This binder is an antibody Fv, a heavy-chain variable domain paired with a light-chain variable domain, and its target is the nonstructural protein from Microviridae sp., shown here as a sequence that may be only one domain of it. The effects on binding described below, like the structures, are computed predictions; nobody has measured them at the bench.

Target sequence: MKYVYSVFDKKAGVYCTPFVSHSDATATRDFRQAVNDPSTQVCKYASDFELFCLGAWDEDVGSLQPTASPVFVVNGMSLQEAS
Starting design: VH: EVQLVESGGGLVQPGGSLRLSCAASGYTFDDKFMHWVRQAPGKGLEWVGMILPFDQYTRFNPNFKDRFTISADTSKNTAYLQMNSLRAEDTAVYYCATNVDYAFTLGYWGQGTLVTVSS VL: DIQMTQSPSSLSASVGDRVTITCKSSQSISYSSGGNTYLAWYQQKPGKAPKLLIYWGDKLQSGVPSRFSGSGSGTDFTLTISSLQPEDFATYYCQQILKAPFTFGQGTKVEIK

Predicted complex (target, then binder):
Amino acid sequence: MKYVYSVFDKKAGVYCTPFVSHSDATATRDFRQAVNDPSTQVCKYASDFELFCLGAWDEDVGSLQPTASPVFVVNGMSLQEAS
Amino acid sequence: EVQLVESGGGLVQPGGSLRLSCAASGYTFDDKFMHWVRQAPGKGLEWVGMILPFDQYTRFNPNFKDRFTISADTSKNTAYLQMNSLRAEDTAVYYCATNVDYAFTLGYWGQGTLVTVSS
Amino acid sequence: DIQMTQSPSSLSASVGDRVTITCKSSQSISYSSGGNTYLAWYQQKPGKAPKLLIYWGDKLQSGVPSRFSGSGSGTDFTLTISSLQPEDFATYYCQQILKAPFTFGQGTKVEIK
């Protein structure tokens, strides 16, 4: 069982392209890496970006099981080591 | 049921060291940030720092970064606060707390452990 | 660092009174649309750990009585107790959760007359 995540851009009012990850922790690690990479918009505007879980991905049967609404995981600013 | 139990508090002399433990149960320890928060007698709450046990990622209140370290042992579901070069002003109740409900809000707290720094 | 300032530092009120406690941040911790308010409110009784009351500025934590509510935006936030009860004697703290260090307000002590 894996999970589907997306980064919400609060300024644009849209969710970025979703991605699959094993858990909130692995998705958070990937998001944290982007937030601290100076070449990314997520790093430049960390307070505008929030990580959400959108649902489960059952890779054994090819089933996508979305949540009723996106579930908040973590905000970008909280993971940024230098502003 | 989420439970957090702090231990390791006690009396220590100025300049000494002490290691606090926070044993966690009832949730996936690796996936959630564990926070340390302290409260000096008669004073307010002060955020000390946090760790994500999955990869040992830590953040600290700058007031403590050179004297305190935070670690976690995922095989024991236990977080640690190592305090070195203790001063009288570090006398406080130390709490661990976690954000199990998908926010950096601290929904679950331990009972706290008292650290007294006195000569 | 984001500084959090609570007022008043203490207050006395009677059972049944409406009580308000304010919290001001040194910079904005909310968005006017599409985002969370990065503020939590805690209650602490003497000798006990803090208890979460309100998260994301206005969301009531499970098991918390509905007489508690949070409001505000930008830099100005309010915790309201609509009808004060004897068990509400405590100290109340706000906390910003936007960026580390995740600072608390100084606390507001509520005493029942």
């Amino acid at each position: 069982m894996k999970y589907v995540y997306s980064v919400f851009d609060k300024k644009a009012g849209v969710y970025c392209t979703p991605f699959v990850s094993h858990s909130d922790a692995t998705a958070t690690r990937d998001f944290r890496q982007a937030v601290n990479d100076p070449s990314t918009q997520v790093c430049k505007y960390a307070s505008d970006f929030e990580l959400f879980c959108l649902g489960a991905w059952d890779e054994d049967v090819g089933s996508l099981q979305p949540t009723a609404s996106p579930v908040f995981v973590v905000n970008g600013m909280s993971l940024q080591e230098a502003s | 049921e989420v439970q957090l139990v702090e231990s390791g508090g006690g009396l220590v002399q100025p300049g000494g060291s002490l290691r606090l433990s926070c044993a966690a149960s009832g949730y996936t320890f690796d996936d959630k940030f564990m926070h340390w928060v302290r409260q000096a007698p008669g004073k307010g709450l002060e955020w000390v720092g946090m760790i994500l046990p999955f990869d040992q990622y830590t953040r600290f209140n700058p007031n403590f970064k050179d004297r305190f370290t935070i670690s976690a042992d995922t095989s024991k579901n236990t977080a640690y606060l190592q305090m070195n070069s203790l001063r009288a002003e570090d006398t406080a109740v130390y709490y661990c707390a976690t954000n199990v409900d998908y926010a950096f809000t601290l929904g679950y707290w331990g009972q706290g452990t008292l650290v007294t720094v006195s000569s | 660092d984001i500084q959090m300032t609570q007022s008043p530092s203490s207050l006395s009120a009677s059972v049944g009174d409406r009580v308000t406690i304010t919290c001001k941040s040194s910079q904005s911790i909310s968005y006017s649309s599409g985002g969370n308010t990065y503020l939590a409110w805690y209650q602490q009784k003497p000798g006990k750990a803090p208890k979460l009351l309100i998260y994301w500025g206005d969301k009531l934590q499970s098991g918390v009585p509905s007489r508690f509510s949070g409001s505000g935006s930008g830099t100005d936030f309010t915790l309201t107790i609509s009808s004060l009860q004897p068990e509400d004697f405590a100290t109340y703290y706000c906390q910003q959760i936007l960026k580390a260090p995740f600072t608390f307000g100084q606390g507001t002590k509520v005493e029942i007359k």

Residues are numbered straight along each chain as shown, not in an antibody numbering scheme. The starting design sits across a mixed surface of the target. The heavy-chain loops CDR-H1 and CDR-H2 lie over a helix that carries D24, A25, T26, R29 and R32. Here heavy-chain K32 forms a salt bridge with D24, D55 forms one with R32, and F54 rests on A25, T26 and R29. Heavy-chain Y57 and R59 reach the stretch from S78 to E81. The light-chain covers the strands and nearby loops: W56 lies on F72, Y38 and N36 hydrogen-bond to E50, and L98 lines up with N75, M77 and S78. Each round below tests one or more replacements against the parent sequence, meaning the best design so far. Try to answer each question before reading on.

If the binder carried heavy-chain K32Y, in CDR-H1, would its binding to the target get stronger?
Prediction: No, it would weaken instead. In the parent sequence, K32 makes a salt bridge with target D24. Tyrosine has no positive charge to offer that acid, which probably explains the loss, although the model gives Y32 no reliable position. The parent sequence keeps K32.

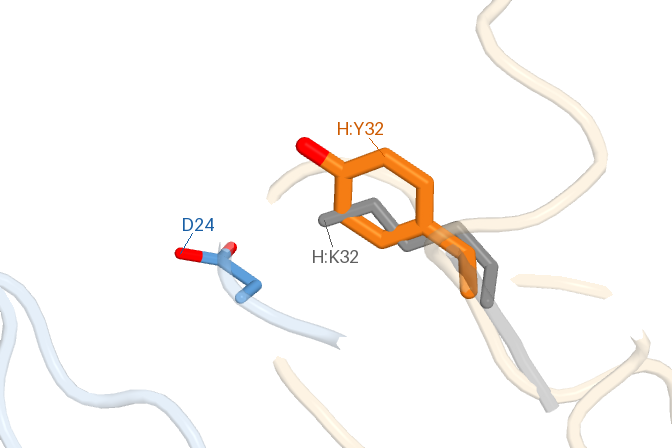
Heavy-chain K32Y beside target D24, with the old side chain in gray, the new one in orange and the target in blue. Dashes in these pictures mark polar contacts in a single prediction; only those that persist from model to model count as bonds in the text.

Suppose heavy-chain K32H were introduced into the binder. What would happen to its binding?
Prediction: It would probably weaken. The position is the same, and so is the partner, target D24. Histidine is smaller than lysine and mostly uncharged at neutral pH, so it is likely a poorer match for an acid. Its placement is again uncertain in the model, and K32 stays.

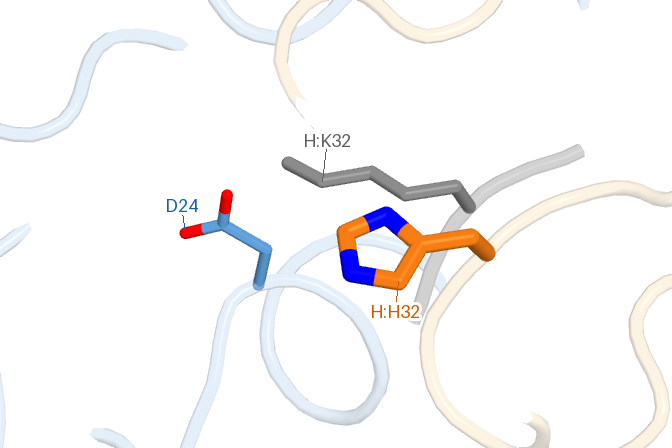
Heavy-chain K32H beside target D24.

What happens to binding of the target when the binder carries light-chain L98I, in CDR-L3?
Prediction: Binding probably deteriorates. L98 does two jobs: its backbone hydrogen-bonds to target N75 and to the backbone of S78, while its side chain covers M77. Isoleucine is just as greasy and the same size, so neither property explains the drop. Its different branching may disturb the fit, but the model cannot place I98 well enough to show this. L98 remains.

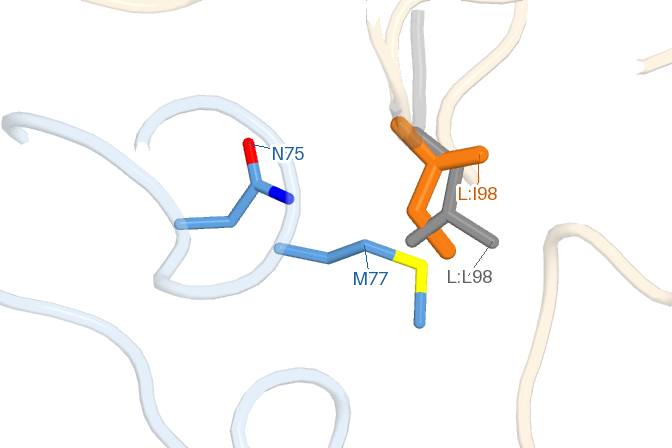
Light-chain L98I near target N75 and M77.

Could you kindly advise me whether heavy-chain F54W, in CDR-H2, weakens or strengthens the grip of this binder on the target?
Prediction: Weakens it. F54 lies against target A25, T26 and R29 on the helix. Tryptophan is also aromatic but bulkier, and the extra size may not fit here. That is an inference, since no dependable pose for W54 emerges. The parent sequence holds on to F54.

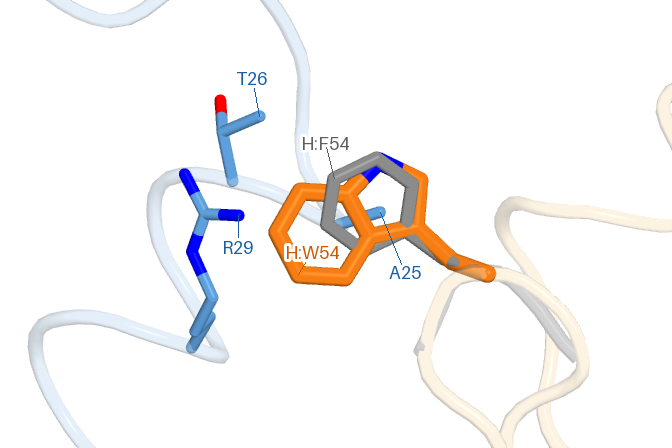
Heavy-chain F54W, laid onto the earlier pose, near target A25, T26 and R29.

If the binder carried heavy-chain Y57R and R59Y, both in CDR-H2, together with heavy-chain Y102L in CDR-H3, would its binding get stronger?
Prediction: No, it would weaken. Before the change, Y57 packs against target R32 and E81 and its side chain hydrogen-bonds to the backbone of L79; R59 hydrogen-bonds to the backbone of S78 and Q80; and Y102 covers V71. None of the new side chains is placed with confidence. R57 would bring a positive charge close to R32, which may hurt, but the three replacements arrive together and their shares cannot be separated. None is carried forward.

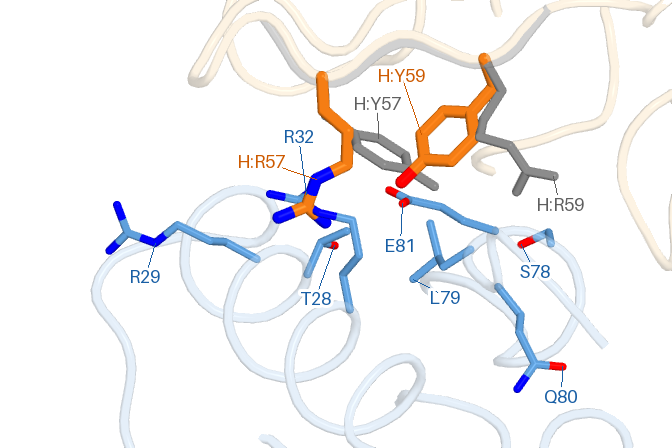
Heavy-chain Y57R and R59Y, laid onto the earlier pose, near target T28, R29, R32 and S78 to E81.

Suppose heavy-chain D31T, in CDR-H1, were introduced into the binder. What would happen to its binding?
Prediction: It would probably weaken. D31 only grazes target S23 and A25 in the parent sequence, so the contacts offer little explanation. Threonine does remove a negative charge from the edge of the interface, which may matter, but T31 has no settled position in the model. D31 is retained.

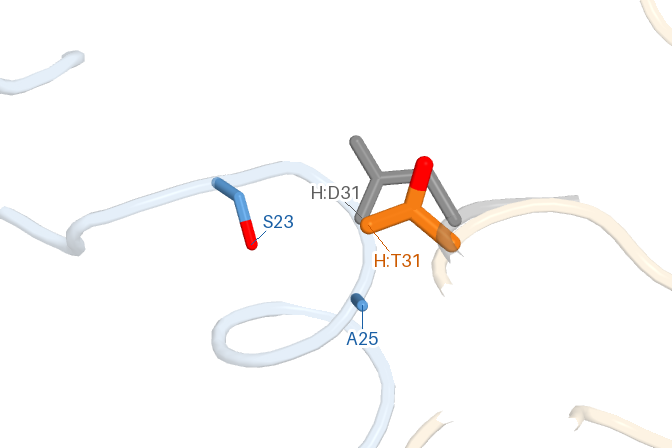
Heavy-chain D31T, laid onto the earlier pose, near target S23 and A25.

What happens to binding of the target when the binder carries heavy-chain Y57W, in CDR-H2?
Prediction: Binding probably improves. Y57 touches target R32 and E81 and hydrogen-bonds to the backbone of L79. W57 keeps the first two neighbors, adds packing on L79 and hydrogen-bonds to E81 instead. The larger aromatic surface likely accounts for the gain, even though heavy-chain R59 loses its hydrogen bond to the backbone of S78. W57 now joins the parent sequence.

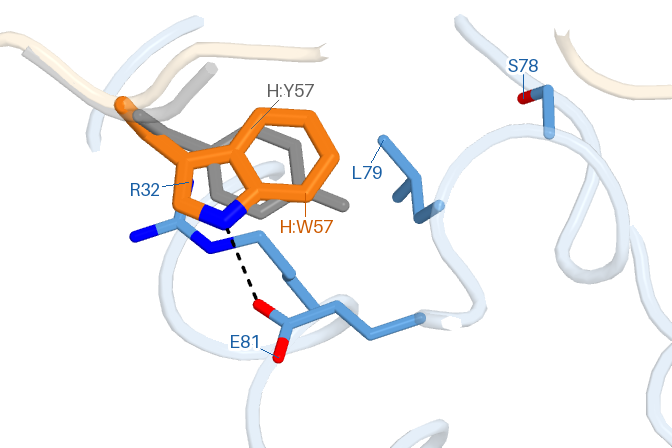
Heavy-chain Y57W among target R32, S78, L79 and E81.

Could you kindly advise me whether light-chain Y38I, in CDR-L1, weakens or strengthens the binder's grip on the target?
Prediction: Weakens it. Y38 hydrogen-bonds to target K10 and E50 and also packs on N75. Isoleucine's side chain is purely greasy and cannot hydrogen-bond, so a polar site probably goes unserved. The model does not settle where I38 lies. Y38 stays.

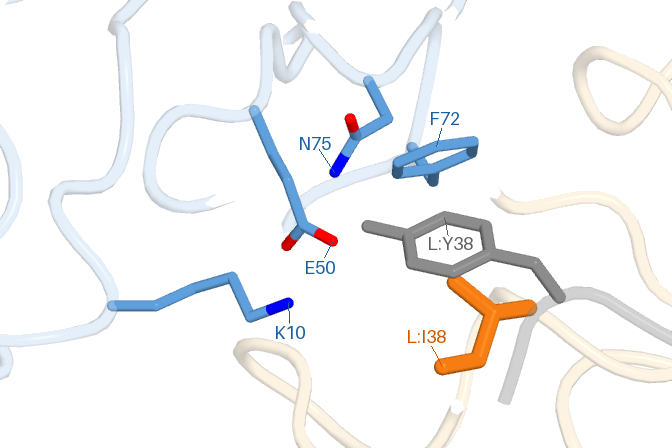
Light-chain Y38I near target K10, E50, F72 and N75.

If the binder carried heavy-chain D55P, in CDR-H2, would its binding to the target get stronger?
Prediction: No, it would weaken, and by a large margin. D55 makes a salt bridge with target R32. Proline has no charge with which to replace it, and it also stiffens the backbone, so either effect could contribute. P55 has no trustworthy placement. The parent sequence keeps D55.

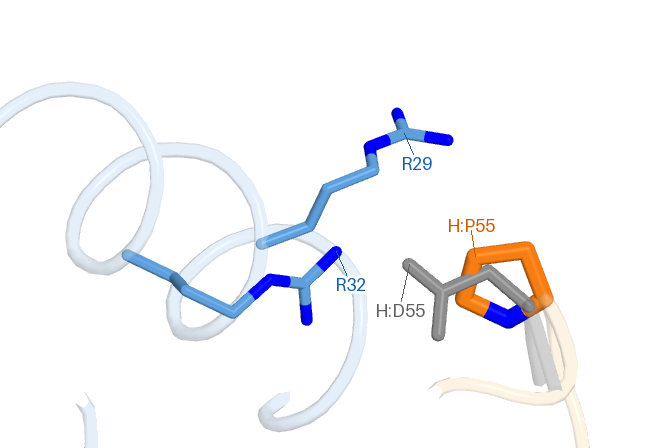
Heavy-chain D55P, laid onto the earlier pose, near target R29 and R32.

Suppose heavy-chain F54Y were introduced into the binder. What would happen to its binding?
Prediction: Probably little change at all. Y54 still lies on target A25, T26 and R29, and it gains a hydrogen bond to R29. Elsewhere, heavy-chain R59 regains its bond to the backbone of S78, while heavy-chain A103 loses its packing on F72. Tyrosine is close to phenylalanine in size, which may be why this site tolerates it. With no clear gain, F54 stays in the parent sequence.

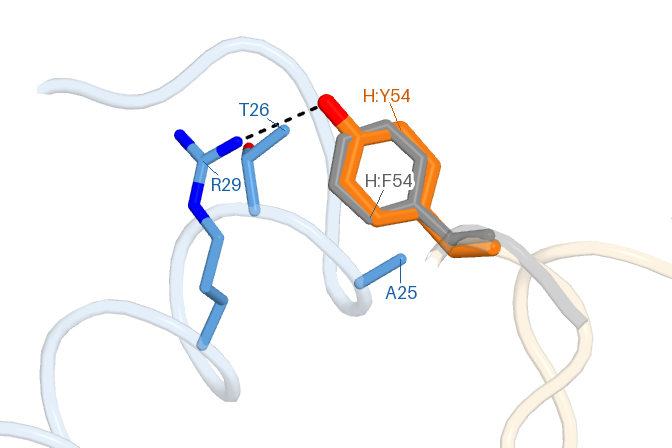
Heavy-chain F54Y on target A25, T26 and R29.

What happens to binding of the target when the binder carries heavy-chain R59E, in CDR-H2?
Prediction: Binding probably deteriorates sharply. The side chain of R59 hydrogen-bonds to the backbone of target Q80. Glutamate reverses the charge and places it near target E81, another acid, so repulsion is a likely cause. E59 itself is not confidently positioned. R59 is kept.

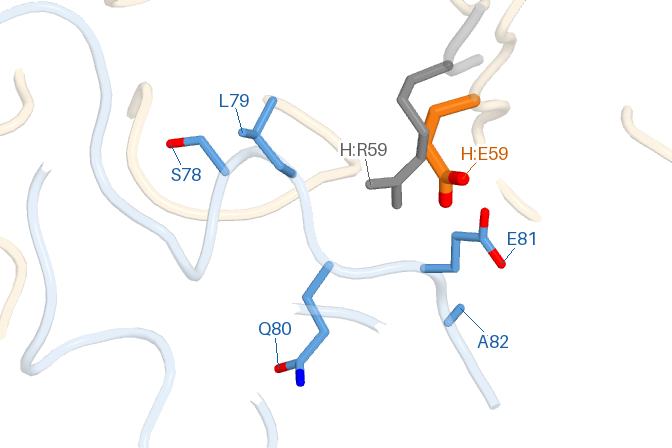
Heavy-chain R59E near target S78 to A82.

Could you kindly advise me whether heavy-chain R59K, combined with light-chain G35K and Y38T in CDR-L1, weakens or strengthens the grip on the target?
Prediction: Weakens it. K59 still hydrogen-bonds to the target backbone, now at S78 rather than Q80, and residue 35 has no steady contact before or after. T38 gives up the bonds to K10 and E50 and the packing on N75, and touches F72 instead. The whole pose also shifts: light-chain Y31 and S32 find new neighbors, but the heavy-chain K32 bridge to D24 disappears and F54 slips off A25. Losing the larger, aromatic Y38 may be part of the trouble, yet this round cannot assign blame. All three replacements are dropped.

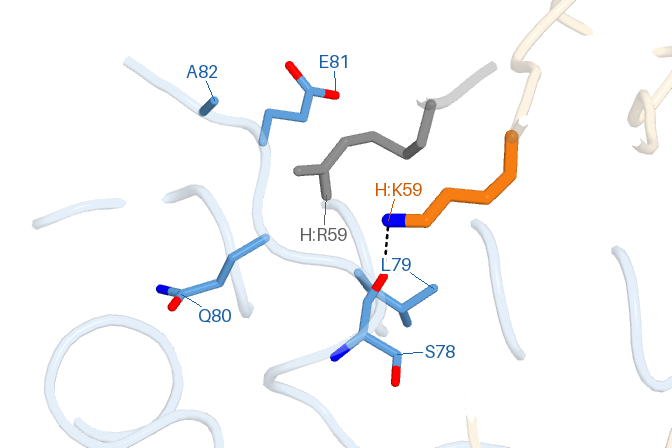
Heavy-chain R59K near target S78 to A82.

If the binder carried light-chain Y31H, in CDR-L1, would its binding to the target get stronger?
Prediction: No, binding would stay about the same. Y31 rests on target K10 and K11 and hydrogen-bonds to D48. H31 does all of this and packs on D48 as well. Both side chains are aromatic and polar, which probably explains the even result. The parent sequence keeps Y31.

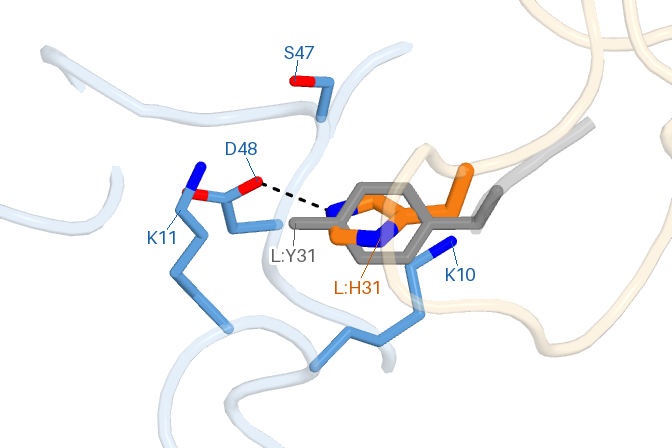
Light-chain Y31H near target K10, K11, S47 and D48.

Suppose heavy-chain F104N, in CDR-H3, were introduced into the binder. What would happen to its binding?
Prediction: It would likely improve. F104 packs on target V74 and S78; N104 gives up that packing and hydrogen-bonds to S78. Around it, heavy-chain L52 settles on T28, A103 on V74, and R59 recovers its bond to the backbone of S78. A small polar side chain seems to suit this spot better than a large greasy one. N104 is carried forward alongside W57.

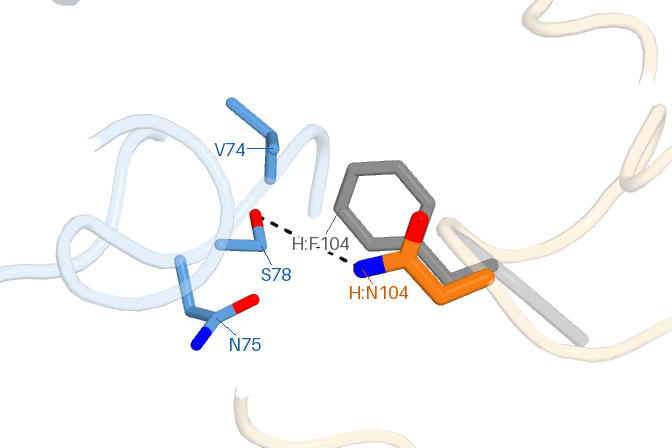
Heavy-chain F104N near target V74, N75 and S78.

What happens to binding of the target when the binder carries heavy-chain A103S and T105S, both in CDR-H3, together with light-chain I97V in CDR-L3?
Prediction: Binding probably improves. The replaced residues do little themselves: S103 merely brushes target F72 where A103 had packed on V74, residue 105 has no steady contact, and residue 97 only skims N75 throughout. The new contacts come from neighbors, with heavy-chain D31 on D24, F33 on L79 and N104 on F72. Slightly smaller side chains at 105 and 97 may allow some resettling, but the contacts do not show which replacement matters. All three enter the parent sequence.

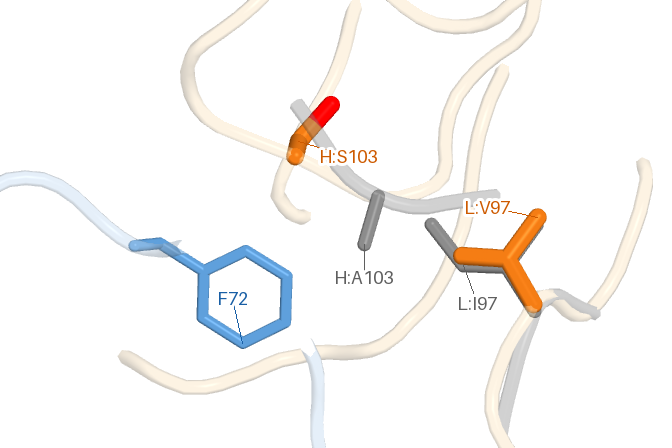
Heavy-chain A103S and light-chain I97V, with the old binder laid onto the new pose, near target F72.

Could you kindly advise me whether light-chain Q61E, in CDR-L2, weakens or strengthens the grip of this binder on the target?
Prediction: Neither, the grip is essentially unchanged. Residue 61 has no steady contact with the target in either form, so a new negative charge there probably has little to act on. Light-chain Y38 does gain a hydrogen bond to target K10, without a clear benefit. Q61 stays.

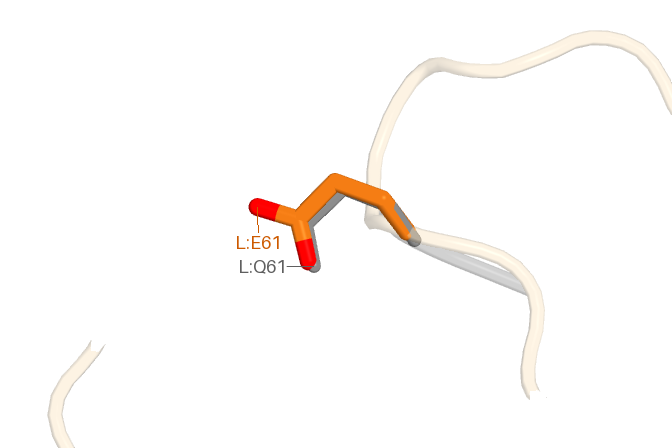
Light-chain Q61E, with no target residue close enough to be drawn.

If the binder carried heavy-chain N104F, in CDR-H3, would its binding to the target get stronger?
Prediction: No, it would weaken, and by a wide margin. In the current parent sequence, N104 packs on target F72 and hydrogen-bonds to N75. F104 packs on V74 instead, and its greasy ring cannot replace the hydrogen bond. Heavy-chain D31 also leaves D24, and F33 leaves L79. The loss of polarity probably matters, as this site has already favored asparagine once. N104 remains.

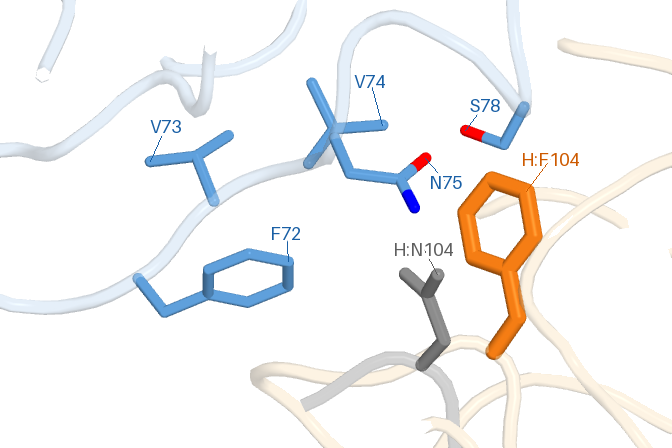
Heavy-chain N104F near target F72 to N75 and S78.

Suppose heavy-chain L52P, in CDR-H2, and S103R, in CDR-H3, were introduced together with light-chain Y31S, in CDR-L1. What would happen to the binding?
Prediction: It would probably weaken a great deal. L52 packs on target T28, S103 barely meets F72, and Y31 rests on K10 while hydrogen-bonding to D48. None of the replacements has a dependable position. Serine is much smaller than tyrosine and has no ring, so lost contact at light-chain 31 may contribute, but the three effects cannot be told apart. The parent sequence is unchanged.

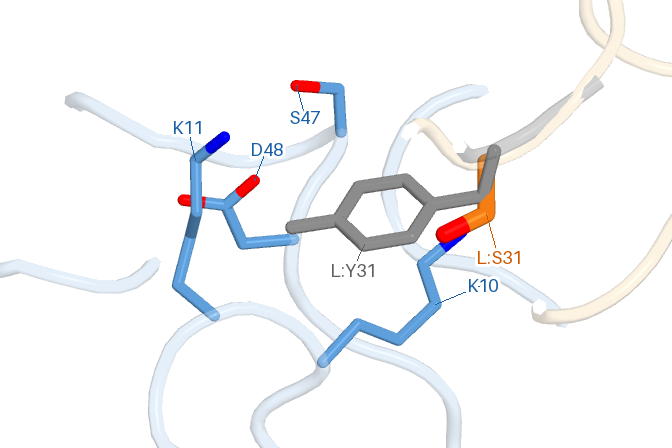
Light-chain Y31S, laid onto the earlier pose, near target K10, K11, S47 and D48.

The best design overall is therefore the parent sequence with heavy-chain Y57W, A103S, F104N and T105S and light-chain I97V. Its binding is predicted to be far stronger than that of the starting design.

Final design: VH: EVQLVESGGGLVQPGGSLRLSCAASGYTFDDKFMHWVRQAPGKGLEWVGMILPFDQWTRFNPNFKDRFTISADTSKNTAYLQMNSLRAEDTAVYYCATNVDYSNSLGYWGQGTLVTVSS VL: DIQMTQSPSSLSASVGDRVTITCKSSQSISYSSGGNTYLAWYQQKPGKAPKLLIYWGDKLQSGVPSRFSGSGSGTDFTLTISSLQPEDFATYYCQQVLKAPFTFGQGTKVEIK

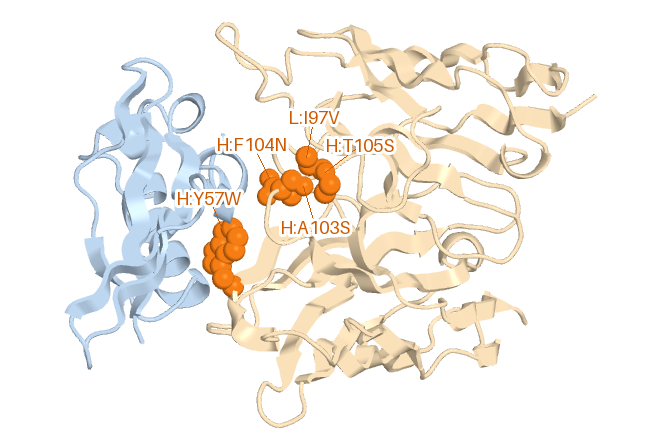
The whole final complex, with the target in pale blue, the binder in pale orange, and side chains that differ from the start as orange spheres.

What does this target want from a binder? On its helix, the predictions favor charge matching. An acid at heavy-chain 55 answers target R32, and proline there is strongly disfavored. Lysine at heavy-chain 32 is preferred to tyrosine or histidine, although the final model no longer shows its bridge to D24. Aspartate at heavy-chain 31 is preferred to threonine, and in the final model it reaches S23, D24 and A25. Heavy-chain 54 wants a mid-sized aromatic: phenylalanine and tyrosine fare alike, while tryptophan fares worse.

Toward the stretch from S78 to E81, the reverse holds at heavy-chain 57, where tryptophan is favored over tyrosine. Heavy-chain 59 calls for arginine and should not carry an acid; lysine and tyrosine were tried there only in company, so their own effects stay open. Heavy-chain 104 wants small, polar asparagine, which is favored over phenylalanine in two different backgrounds.

On the light-chain side, the predictions favor tyrosine at 38, facing E50 and N75, over a purely greasy side chain, and leucine at 98 over isoleucine. Position 31 accepts tyrosine or histidine beside K10 and D48, while serine remains unresolved. Changes at residues that hardly touch the target, such as heavy-chain 103 and 105 and light-chain 97, can still accompany a predicted gain, but which of those three matters is unknown.